# Nanobody substitutions against an archaeal CRM domain-containing protein

The target is a CRM domain-containing protein from Archaea.

Target sequence: MMDKVVLGRLALDIPVSVQVGKNGISDALLKELGILLKKRKLIKVRLLRSFLGTSEKKETIEHLATVTQSQVVFARGNTFALYREKL

Starting nanobody, numbered sequentially along the chain: QVQLVESGGGSVQAGGSLRLSCAASGNTIGIFAMGWFRQAPGKEREGVAALLTYNGKTYYADSVKGRFTVSLDNAKNTVYLQMNSLKPEDTALYYCAAIKTPTRKPKLSPSAYDYWGQGTQVTVSA

Co-folded model of the target and the binder:
Amino acid sequence: MMDKVVLGRLALDIPVSVQVGKNGISDALLKELGILLKKRKLIKVRLLRSFLGTSEKKETIEHLATVTQSQVVFARGNTFALYREKL
Amino acid sequence: QVQLVESGGGSVQAGGSLRLSCAASGNTIGIFAMGWFRQAPGKEREGVAALLTYNGKTYYADSVKGRFTVSLDNAKNTVYLQMNSLKPEDTALYYCAAIKTPTRKPKLSPSAYDYWGQGTQVTVSA
Repeated sequence: MMDKVVLGRLALDIPVSVQVGKNGISDALLKELGILLKKRKLIKVRLLRSFLGTSEKKETIEHLATVTQSQVVFARGNTFALYREKL
Repeated sequence: QVQLVESGGGSVQAGGSLRLSCAASGNTIGIFAMGWFRQAPGKEREGVAALLTYNGKTYYADSVKGRFTVSLDNAKNTVYLQMNSLKPEDTALYYCAAIKTPTRKPKLSPSAYDYWGQGTQVTVSA
């Protein structure tokens, strides 16, 4: 129910909580994202250079949002924020 | 991790139809794409059809466009290949494949996929 613009603004002031590296989109990563979204609702994720060397950025962001049942509220460079409204 | 089991192969006369199924089990939530590949005797394995799980986008080899349809049943973690108007040239061992991470490689490239099934034989007689 929060406005996407407000959520994107809030995302500027939070630290990166999750980084995606050479191990890609692992089961452990998806479990971590689920836990953090349930606890905090709004989290910031960074895609590391080691990941982006072989993997597609836009499809990754959309895939992760879909799998975690969350909304992308901010994306800048290799960093994006996910928000899960329902608990 | 991810196990893929194909079914639905068999023998059919030219012009006939078959529906292949590929059931995914194990850690399936993170699957990004599923695809169908085939290999005929003496030939390289080639991509047939693929589907992206997050948006439903599909890809087809030119040789099968208009005849084959790939679809996904999320509730059953099962991808299908409906094969219509079959030709003897479609005779091959058909494989299901999956990946969890979006790759820059083409979606119909075998090298883009990490998980593979054992294959199911399709034989089309004249």

All structures and binding effects described here are computed predictions, and none has been measured.

## p.Pro106Gly

The first candidate carries p.Pro106Gly in CDR3 and ranks better than the starting nanobody, becoming the incumbent. Neither proline nor glycine makes a steady target contact here. Nearby, binder Thr101 gains packing against target Ile25, so the effect may be indirect: removing the proline ring could free the loop to settle more closely.

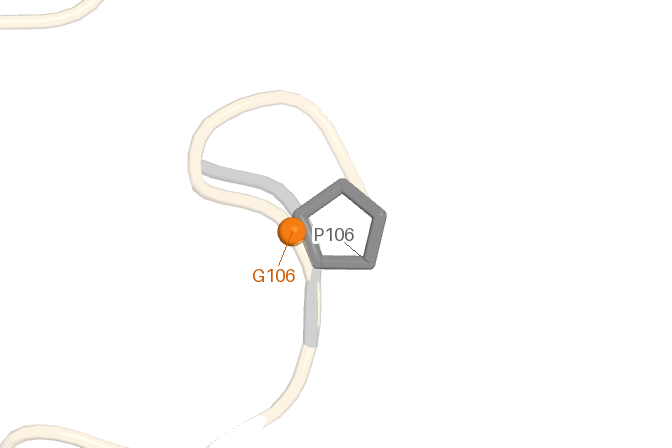
Binder substitution p.Pro106Gly, with the old side chain in gray and the new in orange; target residues, blue in the close-ups, are too distant to appear here. Only one of the repeated predictions is pictured each time, with dashes for its possible hydrogen bonds; a bond that most other predictions lack is treated as absent in the text.

## p.Phe32Trp

With p.Phe32Trp in CDR1, predicted binding is greatly reduced, and the incumbent stays. Tryptophan packs against the same helical target residues as phenylalanine, Glu59 and His63, and binder Pro102 even gains a backbone hydrogen bond to target Ser55. These contacts do not explain the loss, though the larger ring may fit less comfortably against the helix.

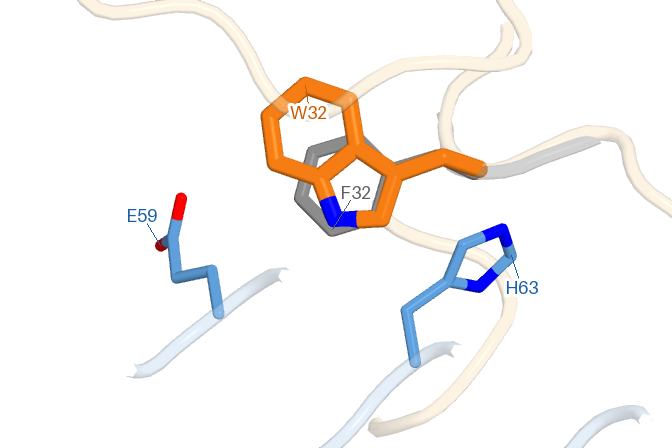
Binder substitution p.Phe32Trp beside target Glu59 and His63.

## p.Ile31Leu, p.Phe32Leu and p.Thr103Pro

This candidate combines p.Ile31Leu and p.Phe32Leu in CDR1 with p.Thr103Pro in CDR3. It underperforms badly in silico and is dropped. Binder position 31 only grazes target His63 with either residue, and position 103 remains peripheral. Leu32 keeps the packing on target His63 but loses Glu59, while binder Thr101 stops packing on target Ile25. A smaller side chain at 32 or a proline-constrained loop could each contribute.

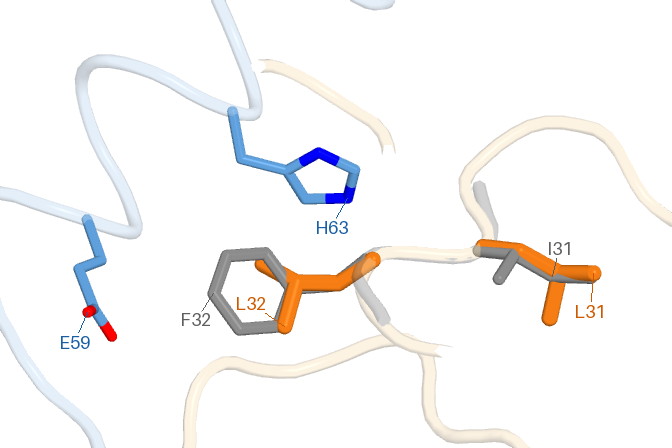
Binder substitutions p.Phe32Leu and p.Ile31Leu with target Glu59 and His63.

## p.Tyr54Phe, p.Thr101Asn and p.Pro102Val

The modelled interaction gets much weaker when p.Tyr54Phe in CDR2 joins p.Thr101Asn and p.Pro102Val in CDR3, so none is kept. Binder Phe54 retains tyrosine's packing on target Glu62, His63 and Thr66 and adds Glu59.

CDR3 changes more. Binder Thr101 hydrogen-bonds to the backbone of target Ile25 and packs on Ile25 and Phe51, whereas asparagine only brushes Ile25. Binder Pro102 makes a backbone-to-backbone hydrogen bond with target Glu56 and packs on Glu59, Thr60 and His63; valine trades these for a backbone hydrogen bond to Ser55. Poorer seating of CDR3 is a plausible cause, although no substitution is isolated.

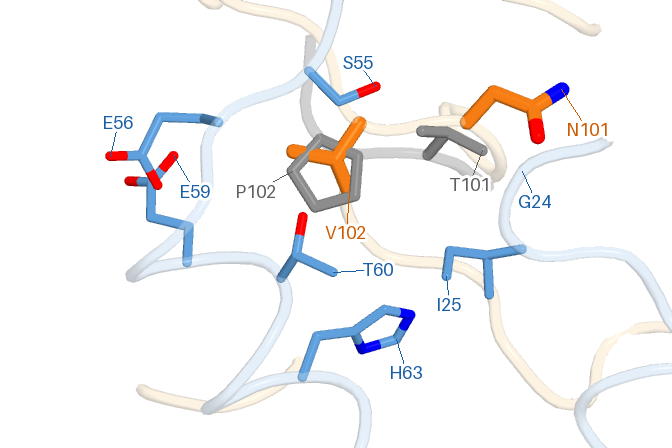
Binder substitutions p.Pro102Val and p.Thr101Asn among target Gly24, Ile25, Ser55, Glu56, Glu59, Thr60 and His63.

## p.Gly30Phe

The CDR1 candidate p.Gly30Phe ranks far worse than the incumbent and is discarded. Phenylalanine keeps glycine's backbone hydrogen bond to target His63 and adds hydrophobic packing on target Leu30 and Val67. In CDR3, however, binder Thr101 loses its hydrogen bond to target Ile25, Lys100 its backbone bond to target His63, and Arg104 its packing on target Ser55. Making room for the ring may shift the nanobody at the expense of its other contacts.

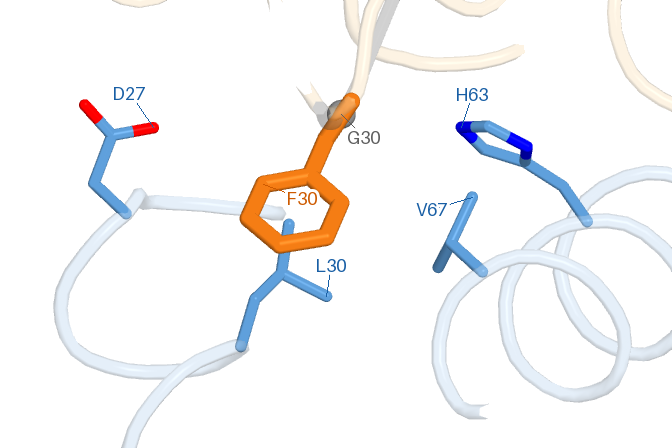
Binder substitution p.Gly30Phe with target Asp27, Leu30, His63 and Val67.

## p.Thr103Arg

Predicted binding is improved by p.Thr103Arg in CDR3, and this candidate becomes the incumbent. Like threonine, arginine makes only glancing contact with target Thr54, Ser55 and Glu56, and a marginal contact with Glu59 disappears. No new bond accounts for the gain. A positive charge near this acidic stretch of the target may help at longer range.

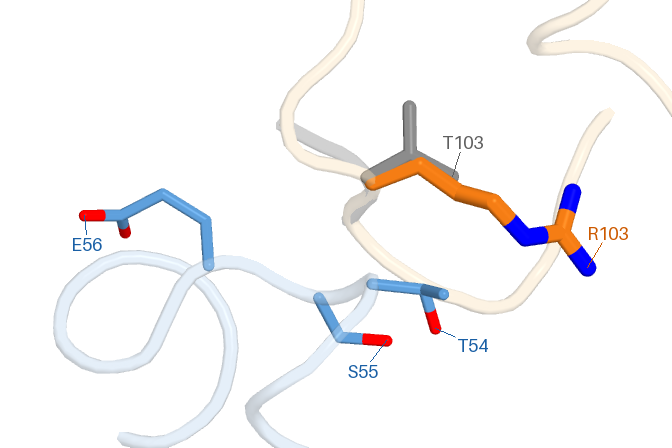
Binder substitution p.Thr103Arg near target Thr54, Ser55 and Glu56.

## p.Ile99Gln

Introducing p.Ile99Gln into CDR3 leaves predicted binding essentially unchanged, and the incumbent stays. Neither side chain contacts the target steadily. Neighbouring binder Lys100 loses its backbone hydrogen bond to target His63, which suggests that this bond is dispensable.

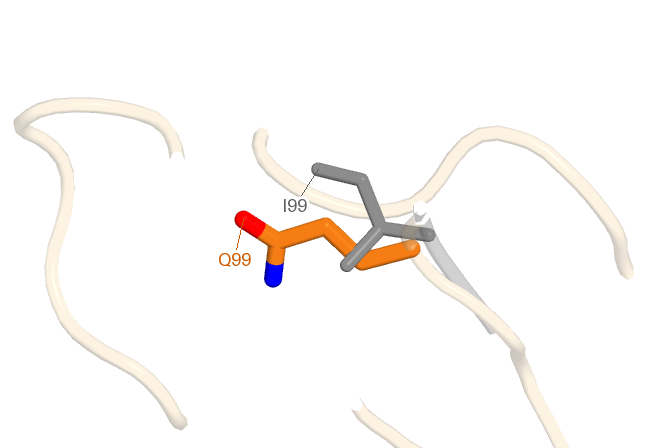
Binder substitution p.Ile99Gln, with no target residue near enough to be drawn.

## p.Ile99Gln, p.Arg104Lys and p.Lys105Asn

Here p.Ile99Gln returns alongside p.Arg104Lys and p.Lys105Asn, all in CDR3. The candidate outperforms the incumbent in silico, and all three substitutions are carried forward.

Binder Lys104 reproduces arginine's contacts: a hydrogen bond to the backbone of target Leu52, a backbone-to-backbone bond with Thr54, and packing on Thr54, Ser55 and Glu56. Either long, basic side chain appears to suit this spot, where a target helix gives way to a loop. Binder Asn105 brushes target Glu56, where lysine has no steady contact, and Gln99 stays clear of the target. Since p.Ile99Gln alone is neutral, the gain probably involves position 104 or 105, but the contacts do not reveal how.

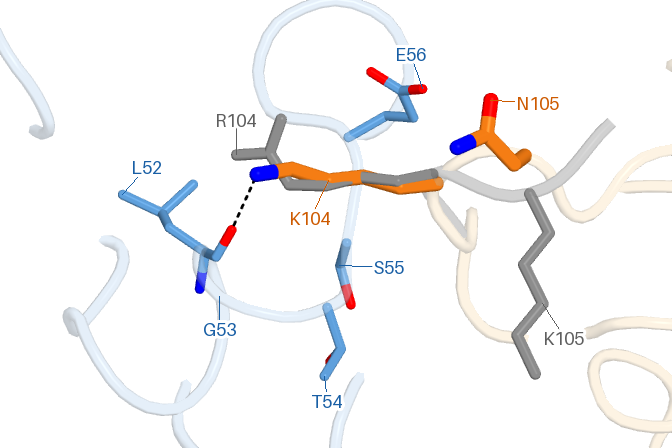
Binder substitutions p.Arg104Lys and p.Lys105Asn along target Leu52, Gly53, Thr54, Ser55 and Glu56.

## p.Lys107Thr

With p.Lys107Thr in CDR3, the modelled interaction gets weaker, so lysine is retained. Binder Lys107 forms a salt bridge with target Glu59, while the short, neutral threonine has no steady target contact. As this is the only substitution, the result points fairly directly to the value of that charge pair.

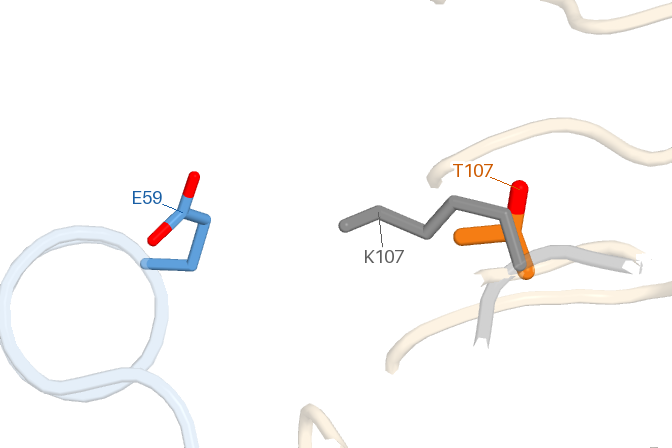
Binder substitution p.Lys107Thr beside target Glu59.

## p.Arg103Lys

The CDR3 candidate p.Arg103Lys ranks about level with the incumbent, which keeps its arginine. Both residues skim target Thr54, Ser55 and Glu56. Their equivalence fits the idea that position 103 benefits from positive charge without needing arginine's particular hydrogen-bonding geometry.

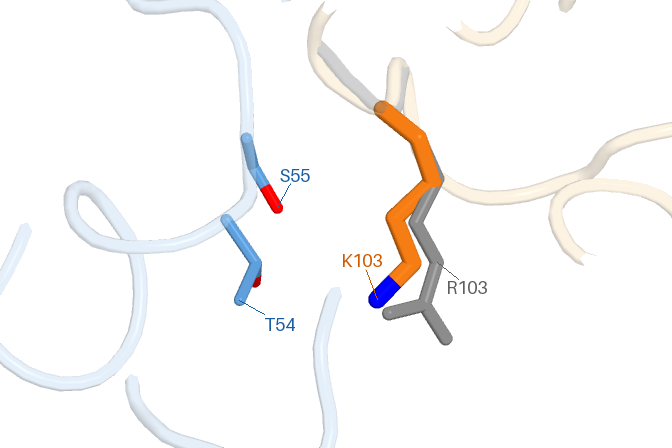
Binder substitution p.Arg103Lys near target Thr54 and Ser55.

## p.Pro102Phe

Predicted binding is sharply reduced by p.Pro102Phe in CDR3, and the substitution is rejected. In the incumbent, binder Pro102 packs on target Glu59 and Thr60 and shares a backbone hydrogen bond with Glu56. The phenylalanine candidate cannot be placed reliably on the target, so its contacts are unknown. Proline's compact ring and restricted backbone may both matter, which would also fit the earlier valine candidate.

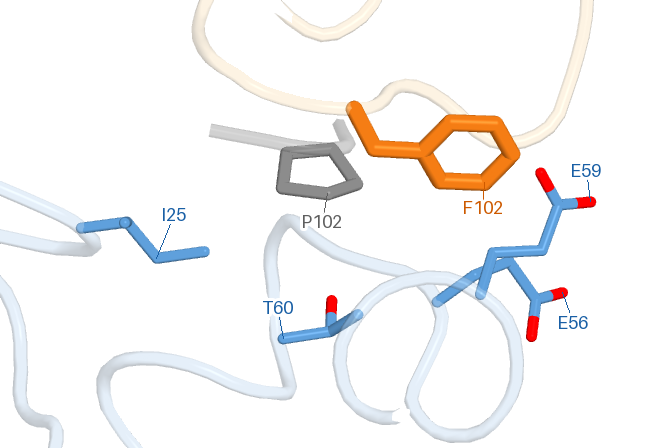
Binder substitution p.Pro102Phe with target Ile25, Glu56, Glu59 and Thr60.

## p.Gly30Ser, p.Lys100Glu and p.Lys104Asn

A candidate with p.Gly30Ser in CDR1 and p.Lys100Glu and p.Lys104Asn in CDR3 ranks worse and is set aside. Binder Ser30 keeps the backbone bond to target His63 and adds a hydrogen bond to target Asp27. Binder Glu100 replaces lysine's salt bridge to that same aspartate with a close approach of two negative charges. Binder Asn104 hydrogen-bonds to the backbone of target Gly53 instead of Leu52, keeping the position's other contacts, and binder Thr101 loses its packing on target Ile25. Charge repulsion is a likely contributor, but its share cannot be separated from the rest.

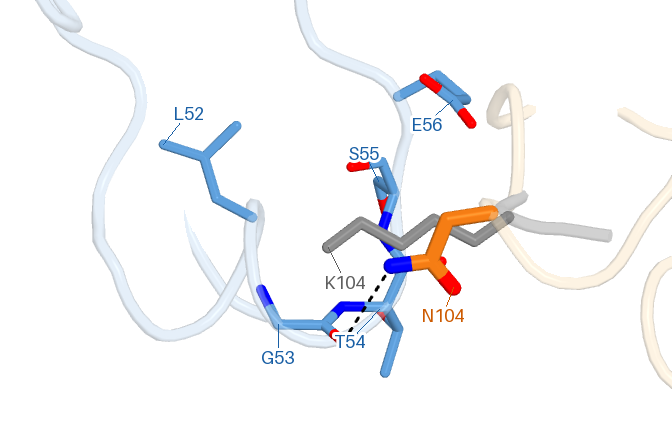
Binder substitution p.Lys104Asn along target Leu52, Gly53, Thr54, Ser55 and Glu56.

## p.Thr53Asn, p.Pro102Lys and p.Asn105Phe

Combining p.Thr53Asn in CDR2 with p.Pro102Lys and p.Asn105Phe in CDR3 makes the modelled interaction far weaker, and the incumbent stays. No dependable binding arrangement emerges. In the incumbent, binder Thr53 and Asn105 only graze target His63 and Glu56, respectively, whereas Pro102 sits firmly in the interface. Losing proline is the leading suspect, given the result for p.Pro102Phe, though the other substitutions may add to the damage.

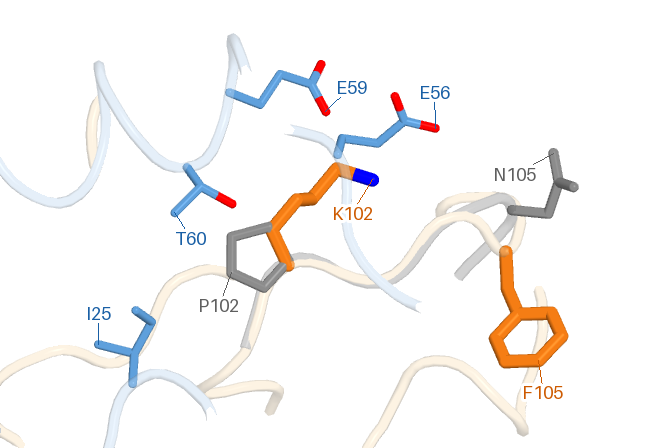
Binder substitutions p.Pro102Lys and p.Asn105Phe with target Ile25, Glu56, Glu59 and Thr60.

## p.Thr53Ser, p.Arg103Asn and p.Lys104Gly

Together, p.Thr53Ser in CDR2 and p.Arg103Asn and p.Lys104Gly in CDR3 underperform by a wide margin in silico and are not adopted. Binder Ser53 loses a faint contact with target His63, and Asn103 is as peripheral as arginine. Binder Gly104 gives up lysine's hydrogen bonds to target Leu52 and Thr54, and its packing along Thr54, Ser55 and Glu56 fades to a light touch. The loss of this anchor and the removal of two positive charges could both be responsible.

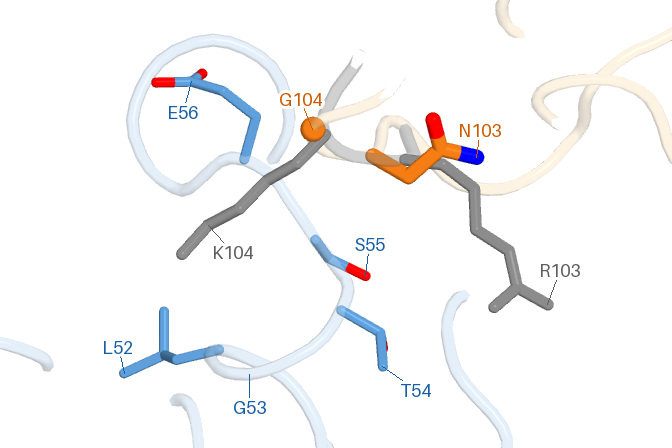
Binder substitutions p.Lys104Gly and p.Arg103Asn along target Leu52, Gly53, Thr54, Ser55 and Glu56.

## p.Phe32His

The CDR1 candidate p.Phe32His ranks far worse, so phenylalanine remains. Histidine still packs on target Glu59 and His63 and adds a hydrogen bond to Glu59. Around target His63, binder Lys100 regains its backbone bond and Pro102 gains packing, while Tyr54 loses its packing. These shifts do not clearly explain so large a drop. Burying a polar ring may cost more than the new bond returns; taken with the tryptophan and leucine candidates, this suggests a site sensitive to both shape and polarity.

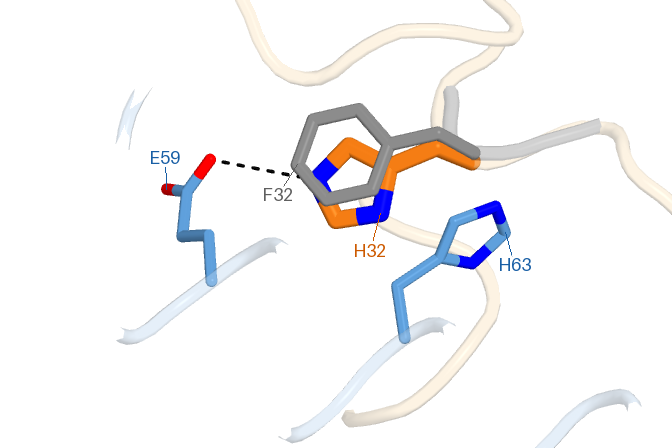
Binder substitution p.Phe32His beside target Glu59 and His63.

## p.Phe32Met, p.Tyr54Arg and p.Tyr59Pro

With p.Phe32Met in CDR1 and p.Tyr54Arg and p.Tyr59Pro in CDR2, predicted binding is greatly reduced, and the candidate is dropped. Binder Met32 preserves packing on target Glu59 and His63. In the incumbent, binder Tyr54 hydrogen-bonds to target Glu62 and lies against Glu62, His63 and Thr66, but arginine merely brushes Glu62 despite its complementary charge. Binder Pro59 loses a marginal contact with target Glu59 and might distort the strand it occupies. Losing two aromatic faces from the target helix is a plausible cause, with no single substitution isolated.

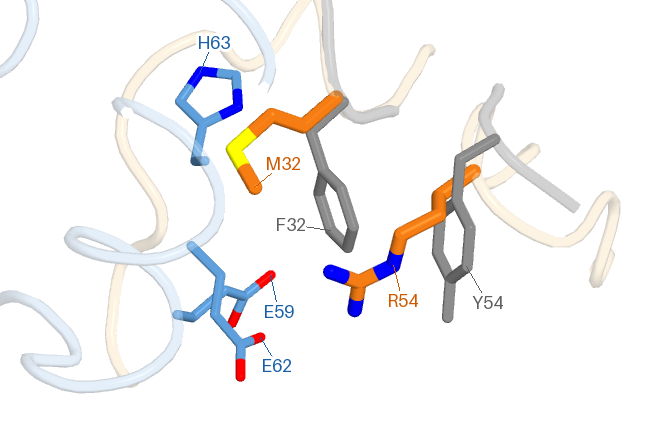
Binder substitutions p.Tyr54Arg and p.Phe32Met with target Glu59, Glu62 and His63, the old binder superimposed on the new pose.

## p.Asn27Asp, p.Leu52Tyr and p.Lys100Gly

This candidate brings together p.Asn27Asp in CDR1, p.Leu52Tyr in CDR2 and p.Lys100Gly in CDR3. The modelled interaction gets weaker, and the incumbent stays. Binder Asn27 hydrogen-bonds to target Asp27; its replacement still packs there but sets like charges side by side. Binder Gly100 removes the salt bridge to that same target aspartate, while binder position 52 only grazes target Glu59 either way. Binder Lys107 also loses its salt bridge to target Glu59, and Thr101 its packing on target Ile25. Poorer charge complementarity probably contributes, though the substitutions are not separated.

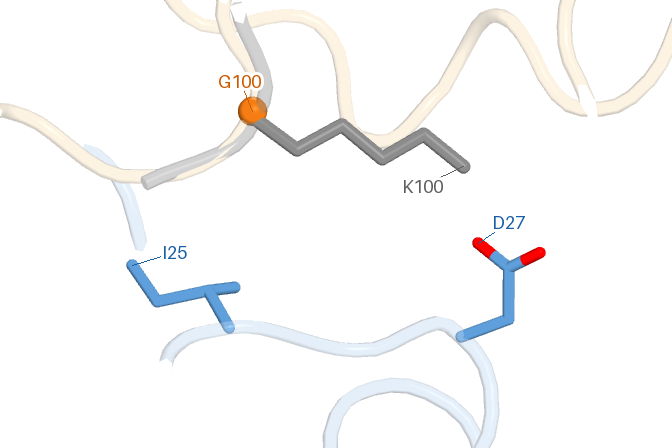
Binder substitution p.Lys100Gly with target Ile25 and Asp27.

## The resulting design

The best design overall carries p.Ile99Gln, p.Thr103Arg, p.Arg104Lys, p.Lys105Asn and p.Pro106Gly, all in CDR3. It ranks far better than the starting nanobody, and its interface is predicted with confidence.

Final nanobody sequence: QVQLVESGGGSVQAGGSLRLSCAASGNTIGIFAMGWFRQAPGKEREGVAALLTYNGKTYYADSVKGRFTVSLDNAKNTVYLQMNSLKPEDTALYYCAAQKTPRKNGKLSPSAYDYWGQGTQVTVSA

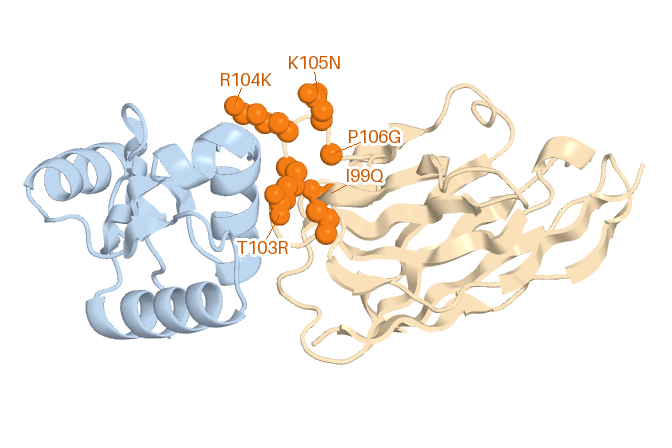
The whole final complex, with the target in pale blue, the binder in pale orange and side chains that differ from the start as orange spheres.

## What the predictions favor against this target

Along the target helix bearing Glu59, His63 and Thr66, the predictions favor phenylalanine at binder position 32, proline at 102 and, on less direct evidence, an aromatic residue such as tyrosine at 54. Glycine at 30 supplies a backbone bond to target His63 without adding bulk. Threonine at 101 appears suited to bonding with the backbone of target Ile25 while packing on Ile25 and Phe51.

The target's acidic residues call for complementary partners: binder Asn27 and Lys100 at target Asp27, and binder Lys107 at target Glu59. A long, basic side chain at binder position 104 reaches the backbone of target Leu52, and arginine or lysine serves at 103. Glycine is favored over proline at 106, although neither contacts the target steadily.

The predictions discourage replacing binder Phe32 or Pro102, putting a bulky residue at 30, stripping the side chain from 104, and placing acidic residues near target Asp27. An added contact is no guarantee of better predicted binding: the gains here come from adjusting CDR3 while preserving the main contacts already in place.